Scientist: The target is a type II toxin-antitoxin system RelE/ParE family toxin from Mycobacteriales: MPAELRKIVHRKLTYLEAATSLDALRVPPSNHLERLKGDLEGFYSIRVNSKYRIIFRWTDEGADNVDVVDYH

The starting binder is a nanobody, numbered sequentially along its chain: QVQLVESGGGSVQAGGSLRLSCAASGTTSRIKEVGWFRQAPGKEREGVAALITRVGITYYADSVKGRFTVSLDNAKNTVYLQMNSLKPEDTALYYCAASTIMRLKALREDAYDYWGQGTQVTVSA

Folding the sequences together gives this model.
Amino acid sequence: MPAELRKIVHRKLTYLEAATSLDALRVPPSNHLERLKGDLEGFYSIRVNSKYRIIFRWTDEGADNVDVVDYH
Amino acid sequence: QVQLVESGGGSVQAGGSLRLSCAASGTTSRIKEVGWFRQAPGKEREGVAALITRVGITYYADSVKGRFTVSLDNAKNTVYLQMNSLKPEDTALYYCAASTIMRLKALREDAYDYWGQGTQVTVSA
Repeated sequence: MPAELRKIVHRKLTYLEAATSLDALRVPPSNHLERLKGDLEGFYSIRVNSKYRIIFRWTDEGADNVDVVDYH
Repeated sequence: QVQLVESGGGSVQAGGSLRLSCAASGTTSRIKEVGWFRQAPGKEREGVAALITRVGITYYADSVKGRFTVSLDNAKNTVYLQMNSLKPEDTALYYCAASTIMRLKALREDAYDYWGQGTQVTVSA
């Protein structure tokens, strides 16, 4: 993984770990929080860059089933 | 199925160093998080260090920051814990743990599904 992508992913994962509510992830707006549909029903995503997103489920204990995916 | 085997434990004098190894086998390409835990007699098991494998992000307990380093050798499917400046309070049974699911609870036991049997580290004054 490119070093610059790794830095962005690190920052976004830190945000995700610290978030106390799903709505907290709407800030900054560049997270572009979305609820996903279809095969990924039950997941949300936040943006890493134009190509990659972090997807996750949201539970009472916070994010779960986290992954970094190529998303277009 | 993931299997984990720790090695490298032993006895050392305070101030010394040890490197623990955790050899992983099975479906190791699916491992997303690895961690090191330790349990001293009469105490609860505590998280020591963790690593998110794909991005290389590391986490450390405050009690070991600056002294311990977790690393991964992908070619050997082996996780290492380099322990420097060892203290008697580091004496414990050390466990390697892994998960195929990223939960972002790096130093919590309930983040990990696979566990080794442990390797003993004893630090004498």

Colleague: All structures and binding effects here are model predictions, and experiments might show something different.

Scientist: If the binder carried R103N, would its binding to the target get stronger?

Colleague: No, it is predicted to weaken. Arg103, in the binder's CDR3 loop, forms a salt bridge with the target's Asp64. Asparagine is shorter and neutral, so the loss of that charge pairing is a plausible cause, though the mutant has no reliable pose to inspect.

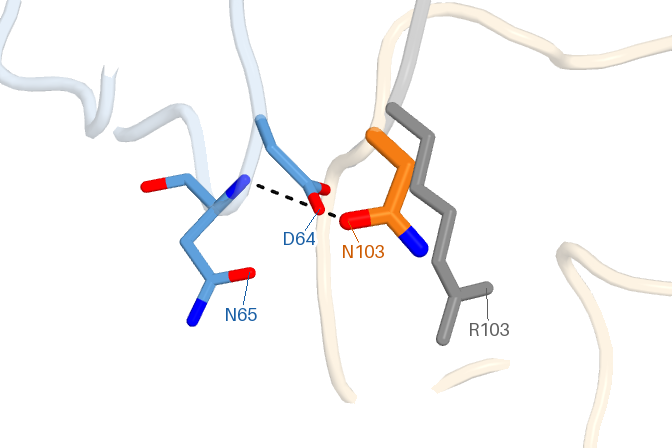
R103N beside the target's Asp64 and Asn65, with the old side chain in gray, the new one in orange and target residues in blue. Only one of the repeated predictions is pictured each time, with dashes for its possible hydrogen bonds; the text follows the consensus of the predictions, so the two can differ.

Scientist: Can you tell me whether I57Y damages the interface?

Colleague: Yes, binding likely suffers. Ile57 in the binder's CDR2 rests against His10 and Leu13 on a target helix. Where the tyrosine mutant sits is uncertain, but a large, rigid ring may be hard to accommodate there.

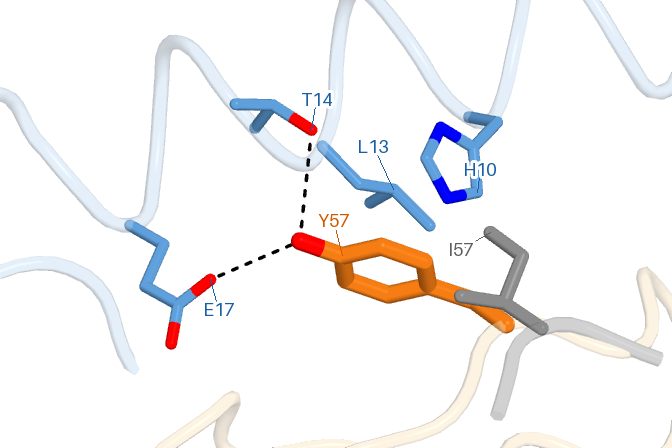
I57Y with the target's His10, Leu13, Thr14 and Glu17.

Scientist: Would you expect M102R to destabilise the complex?

Colleague: Yes, it is likely destabilised a great deal. The binder's Met102, in CDR3, lies against the target's Leu13 and Val66, and its backbone hydrogen-bonds to that of Val66. No trustworthy pose emerges with arginine. I suspect that a charge is costly between those hydrophobic side chains.

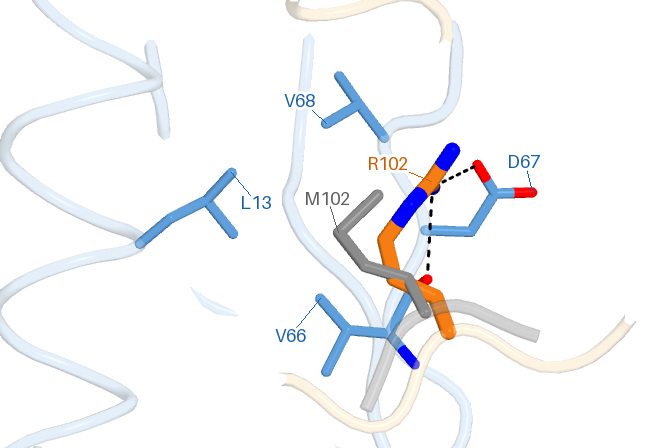
M102R with the target's Leu13, Val66, Asp67 and Val68.

Scientist: Does I57L make this a weaker binder?

Colleague: No, a stronger one in the prediction, so this mutant becomes the current lead. Leucine keeps the contact with the target's His10 but loses the one with Leu13, so the contacts don't explain the gain. It is as large as isoleucine but branches farther from the backbone, which may suit the helix surface better.

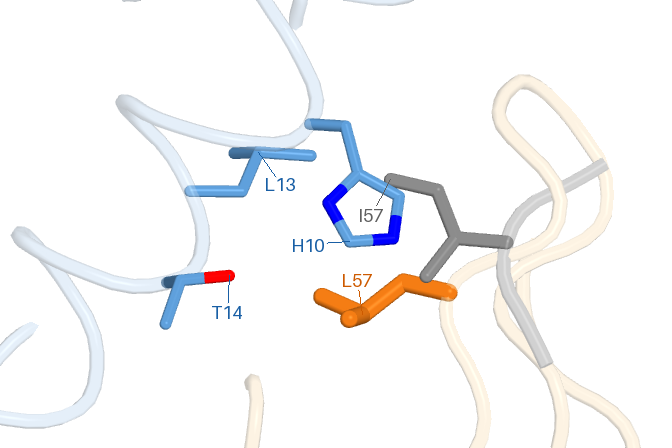
I57L with the target's His10, Leu13 and Thr14.

Scientist: On that lead, does M102L raise, lower or preserve binding?

Colleague: It lowers predicted binding. Leucine retains the lead's backbone hydrogen bonds to the target's Asn65 and Val66 and still touches Val66, but it no longer reaches Leu13. Nearby, the binder's Lys105 trades a hydrogen bond to the target's Ala63 backbone for a salt bridge with Glu61, while the binder's Asp110 comes close to that same negative charge. Hydrophobicity alone seems insufficient at 102, where methionine's flexible reach probably matters.

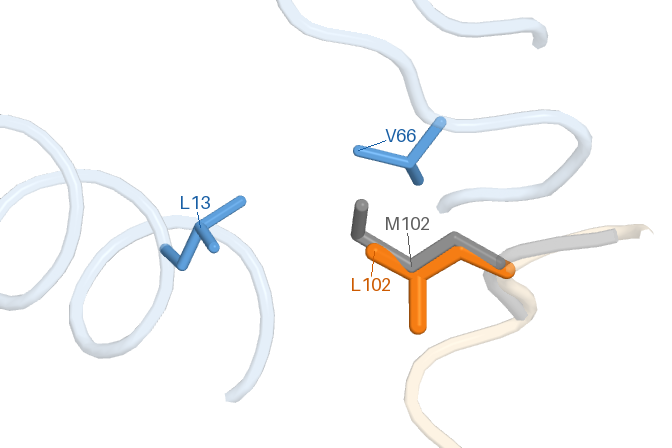
M102L with the target's Leu13 and Val66.

Scientist: After M102Y, does the binder hold the target more or less tightly?

Colleague: Much less tightly, the model suggests, and it cannot place the mutant with confidence. Tyrosine has length, but its broad ring probably cannot fit between the target's Leu13 and Val66 as a slender methionine does. The current lead keeps Met102.

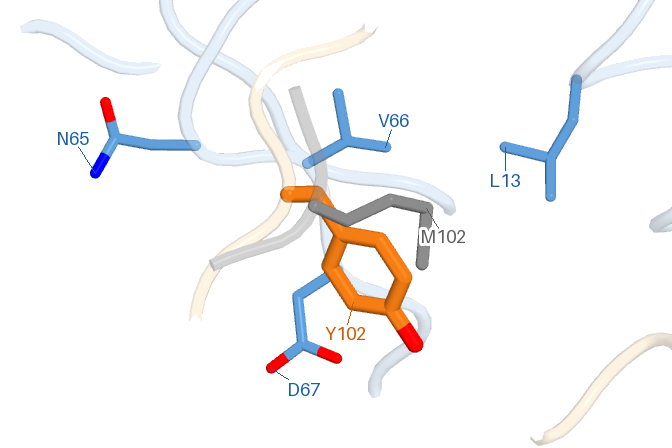
M102Y laid onto the earlier design's pose, with the target's Leu13, Asn65, Val66 and Asp67.

Scientist: Would V55Y strengthen binding?

Colleague: No, it is expected to weaken it. Val55 in the binder's CDR2 touches the target's Met1, Arg6 and Val9. Tyrosine keeps Met1 and Val9, gives up Arg6, reaches Leu13 and Val68, and adds a hydrogen bond from its backbone to His10. However, the binder's Arg54 stops packing against the target's Met1 and Val68, so the ring may win its contacts at a neighbour's expense.

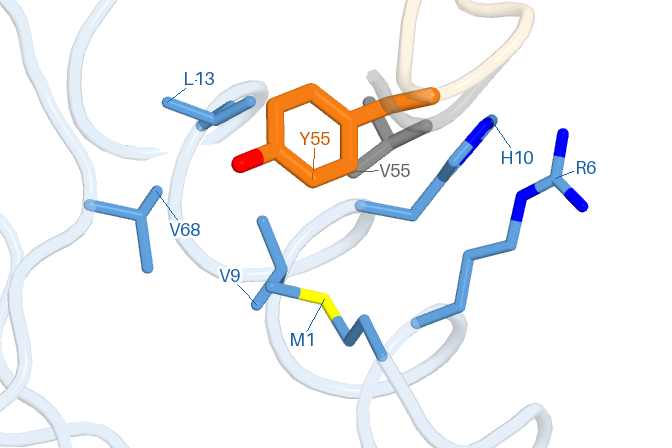
V55Y with the target's Met1, Arg6, Val9, His10, Leu13 and Val68.

Scientist: Does L104N harm the interface?

Colleague: Yes, binding likely suffers severely. The binder's Leu104, in CDR3, nestles against the target's Leu16, Glu17 and Val66. Asparagine is similar in shape but polar, and its amide would probably shed water there without finding good partners. That is an inference, since the mutant has no dependable pose.

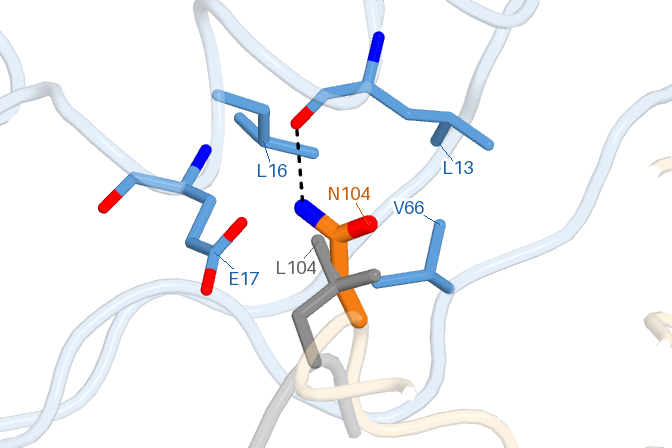
L104N with the target's Leu13, Leu16, Glu17 and Val66.

Scientist: Would you expect L104A to make the complex less stable?

Colleague: Yes, it is likely less stable, though by less than with asparagine. Alanine touches only the target's Leu16, and the binder shifts. Its Leu57 gains the target's Arg6 and Val9 and its Tyr59 gains His10, while its Arg54 stops packing against Met1 and Val68 and its Val55 leaves Arg6. A methyl group seems too small to hold this part of CDR3 in place.

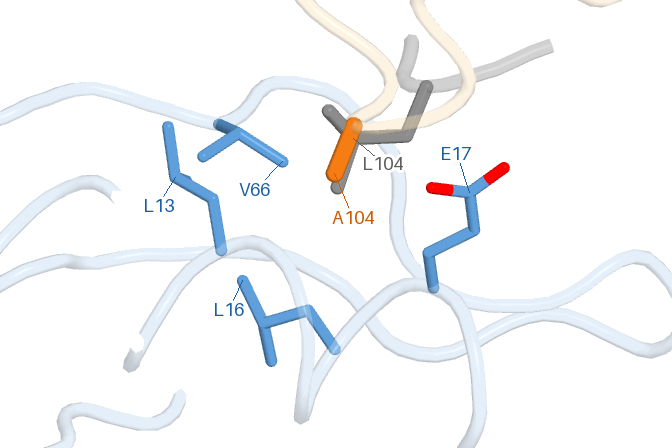
L104A with the target's Leu13, Leu16, Glu17 and Val66.

Scientist: Does R103T make it a weaker binder?

Colleague: Yes, weaker by prediction. The binder's Arg103 lies along the target's Asp64 as well as pairing with its charge, whereas threonine only grazes Ala63 and Asp64. Together with the asparagine mutant, this suggests that a short, neutral polar group cannot replace a long, positive one here.

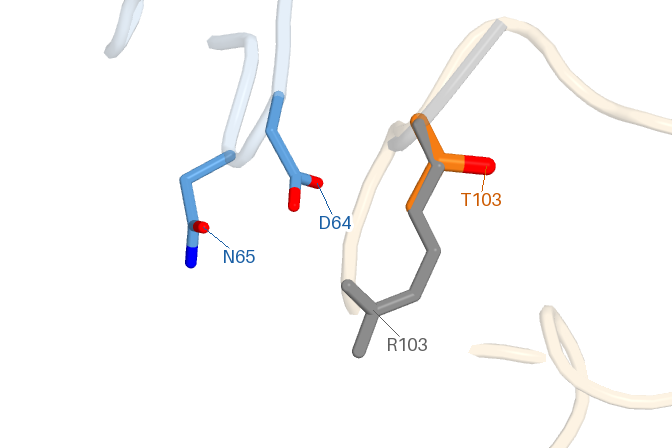
R103T with the target's Asp64 and Asn65.

Scientist: Does K105P raise binding, lower it or leave it alone?

Colleague: It raises predicted binding, and this mutant is now the current lead. Lys105 in the binder's CDR3 touches the target's Glu61 and hydrogen-bonds to the backbones of Glu61 and Ala63. Proline gives that up and sits against the target's Glu17, while the binder's Leu104 gains a backbone-to-backbone hydrogen bond with Ala63.

CDR2 adjusts too. Its Val55 backbone bonds to the target's His10 and its Leu57 regains Leu13, although its Arg54 stops packing against Met1 and Val68 and its Val55 leaves Val9. Proline restricts the backbone, so it may hold CDR3 in a shape that seats both loops better.

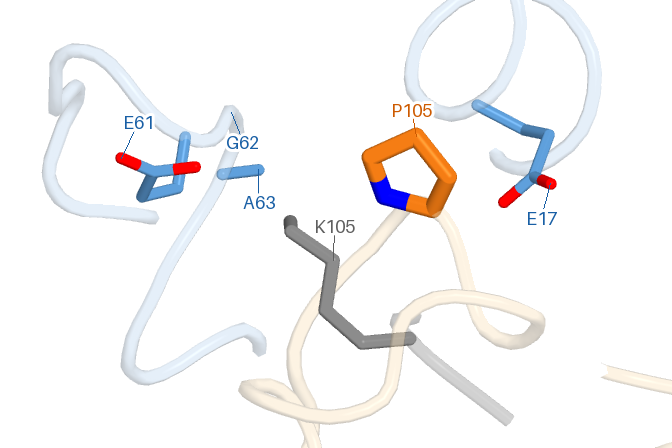
K105P with the target's Glu17, Glu61, Gly62 and Ala63.

Scientist: With Y59F added, is binding tighter or looser?

Colleague: Tighter, according to the model, so the current lead now carries Y59F along with I57L and K105P. Either ring at this CDR2 position lies against the target's Glu17, and the new contact is elsewhere, between the binder's Leu104 and the target's Leu13. Removing the hydroxyl may let the binder settle closer to the helix.

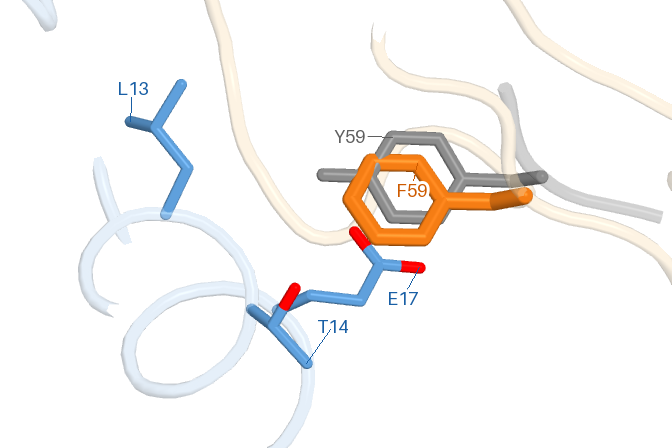
Y59F with the target's Leu13, Thr14 and Glu17.

Scientist: If this lead carried V55L, would binding get stronger?

Colleague: No, it is predicted to weaken sharply. The binder's Val55 now touches the target's Met1 and His10, with a hydrogen bond from its backbone to His10. Leucine keeps Met1 but loses His10, its backbone bonding to Arg6 instead, and the binder's Leu57 comes off the target's Leu13. The longer side chain may push CDR2 out of position.

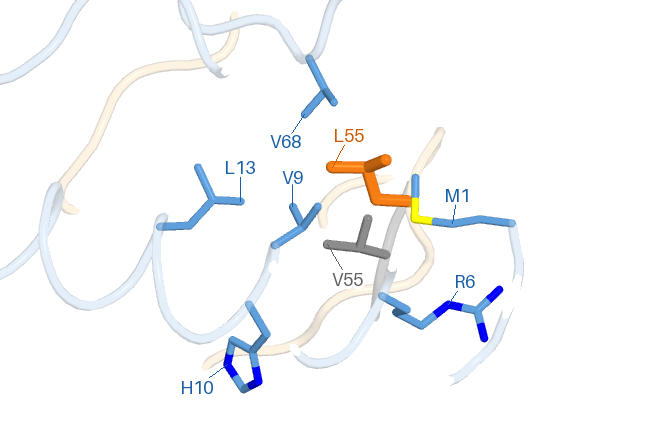
V55L with the target's Met1, Arg6, Val9, His10, Leu13 and Val68.

Scientist: Can you tell me whether L57I, restoring the original residue, damages the interface?

Colleague: Yes, binding likely suffers badly. Leu57 covers the target's His10 and Leu13, whereas isoleucine leaves Leu13 and touches Arg6, Val9 and His10. The binder's Val55 also loses both its packing and its hydrogen bond with His10. Leucine is favored in both comparisons, which suggests that the position of the branch matters here.

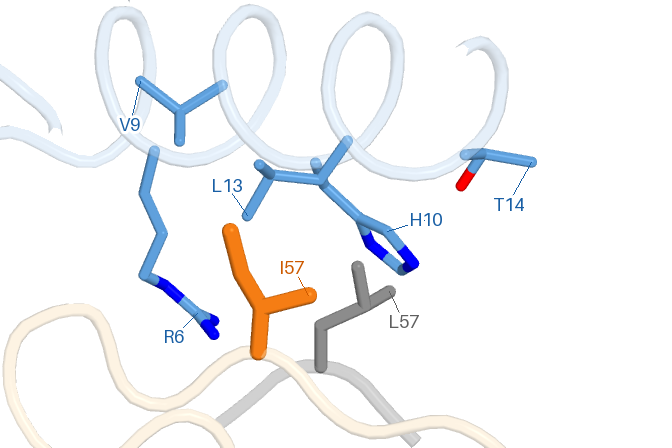
L57I with the target's Arg6, Val9, His10, Leu13 and Thr14.

Scientist: Would you expect L104V to destabilise the complex?

Colleague: Yes, the predicted loss of stability is large. The binder's Leu104 now spans the target's Leu13 and Leu16. Valine keeps Leu16 and the backbone bond to Ala63, but touches Glu17 in place of Leu13. As with alanine and asparagine, the patch seems to need leucine's combination of reach and hydrophobicity.

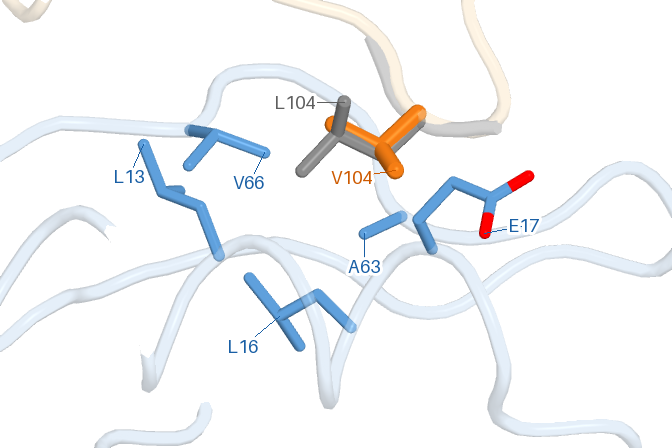
L104V with the target's Leu13, Leu16, Glu17, Ala63 and Val66.

Scientist: Does V55I make this a weaker binder?

Colleague: Yes, it is modelled as weaker, though less so than with leucine. Isoleucine preserves valine's contacts with the target's Met1 and His10, hydrogen bond included. The differences appear in CDR3, where the binder's Leu104 swaps the target's Leu13 for Glu17, and the binder's Ala106 loses a hydrogen bond from its backbone to Glu17. Even an extra carbon at 55 may be enough to tilt the binder.

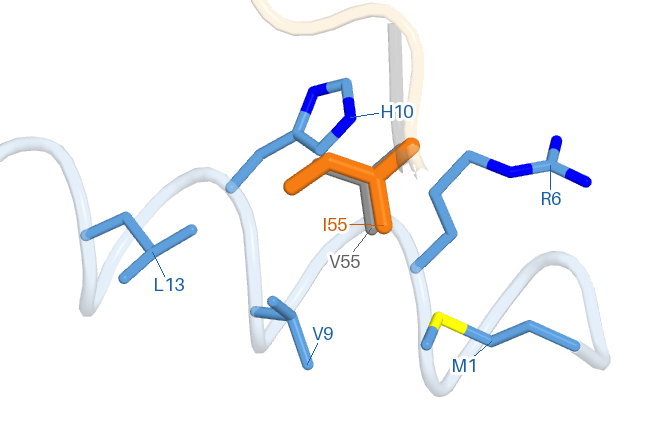
V55I with the target's Met1, Arg6, Val9, His10 and Leu13.

Scientist: Does G56P raise, lower or preserve binding?

Colleague: It lowers computed binding. Glycine and proline alike only brush the target's His10 from this CDR2 position, but with proline the binder's Val55 loses its contact with the target's Met1 and its hydrogen bond to His10. The loop probably needs a backbone shape that glycine allows and proline does not.

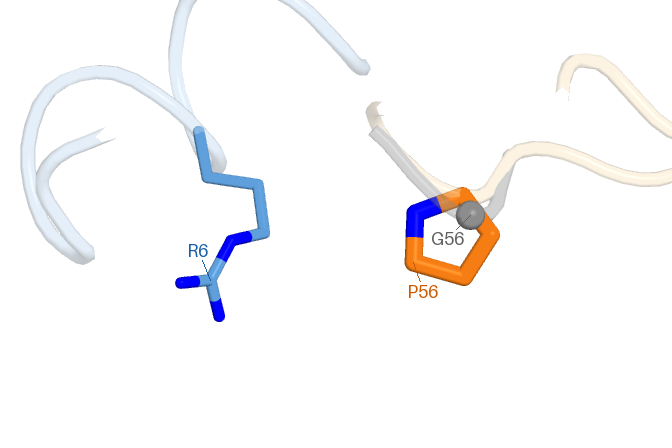
G56P with the target's Arg6.

Scientist: Which design comes out best overall?

Colleague: The one carrying I57L, Y59F and K105P. It is predicted to bind far better than the starting nanobody, and its interface is modelled with confidence. Its sequence is: QVQLVESGGGSVQAGGSLRLSCAASGTTSRIKEVGWFRQAPGKEREGVAALITRVGLTFYADSVKGRFTVSLDNAKNTVYLQMNSLKPEDTALYYCAASTIMRLPALREDAYDYWGQGTQVTVSA

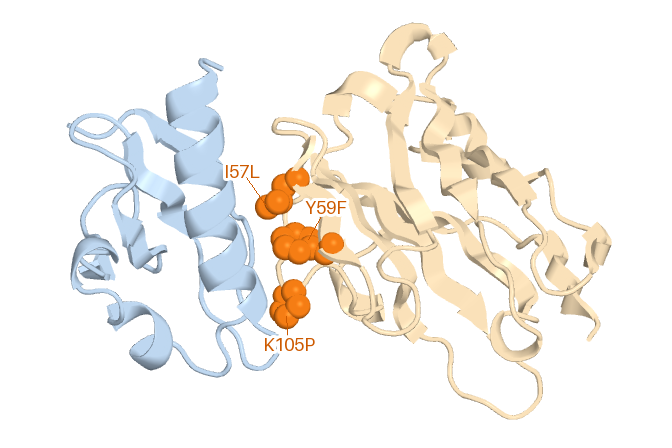
The whole final complex, with the target in pale blue, the binder in pale orange and the side chains that differ from the start as orange spheres.

Scientist: What does this target want from a binder?

Colleague: The predictions favor closely fitted hydrophobic side chains along its helix. In CDR2, that means a small Val55 against the target's Met1 and His10, Leu57 across His10 and Leu13, and Phe59 against Glu17. In CDR3, it means a flexible Met102 between the target's Leu13 and Val66, and Leu104 over Leu13 and Leu16.

Polar contacts secure the neighbouring loop and strand. The binder's Arg103 supplies a long, positive partner for the target's Asp64, and the backbones of Met102 and Leu104 bond to the target's backbone at Asn65, Val66 and Ala63. The binder's Arg54 pairs with the target's Asp67, though no mutant tests it. For loop shape, the predictions favor glycine at 56 and proline at 105.

They disfavor enlarging the binder's Val55, putting isoleucine or tyrosine at 57, placing a charged, branched or aromatic side chain at 102, shortening Leu104 or making it polar, and replacing Arg103 with a short, neutral residue. Even a conservative swap can disturb contacts elsewhere, so each side chain has to be judged by how both loops sit on the target.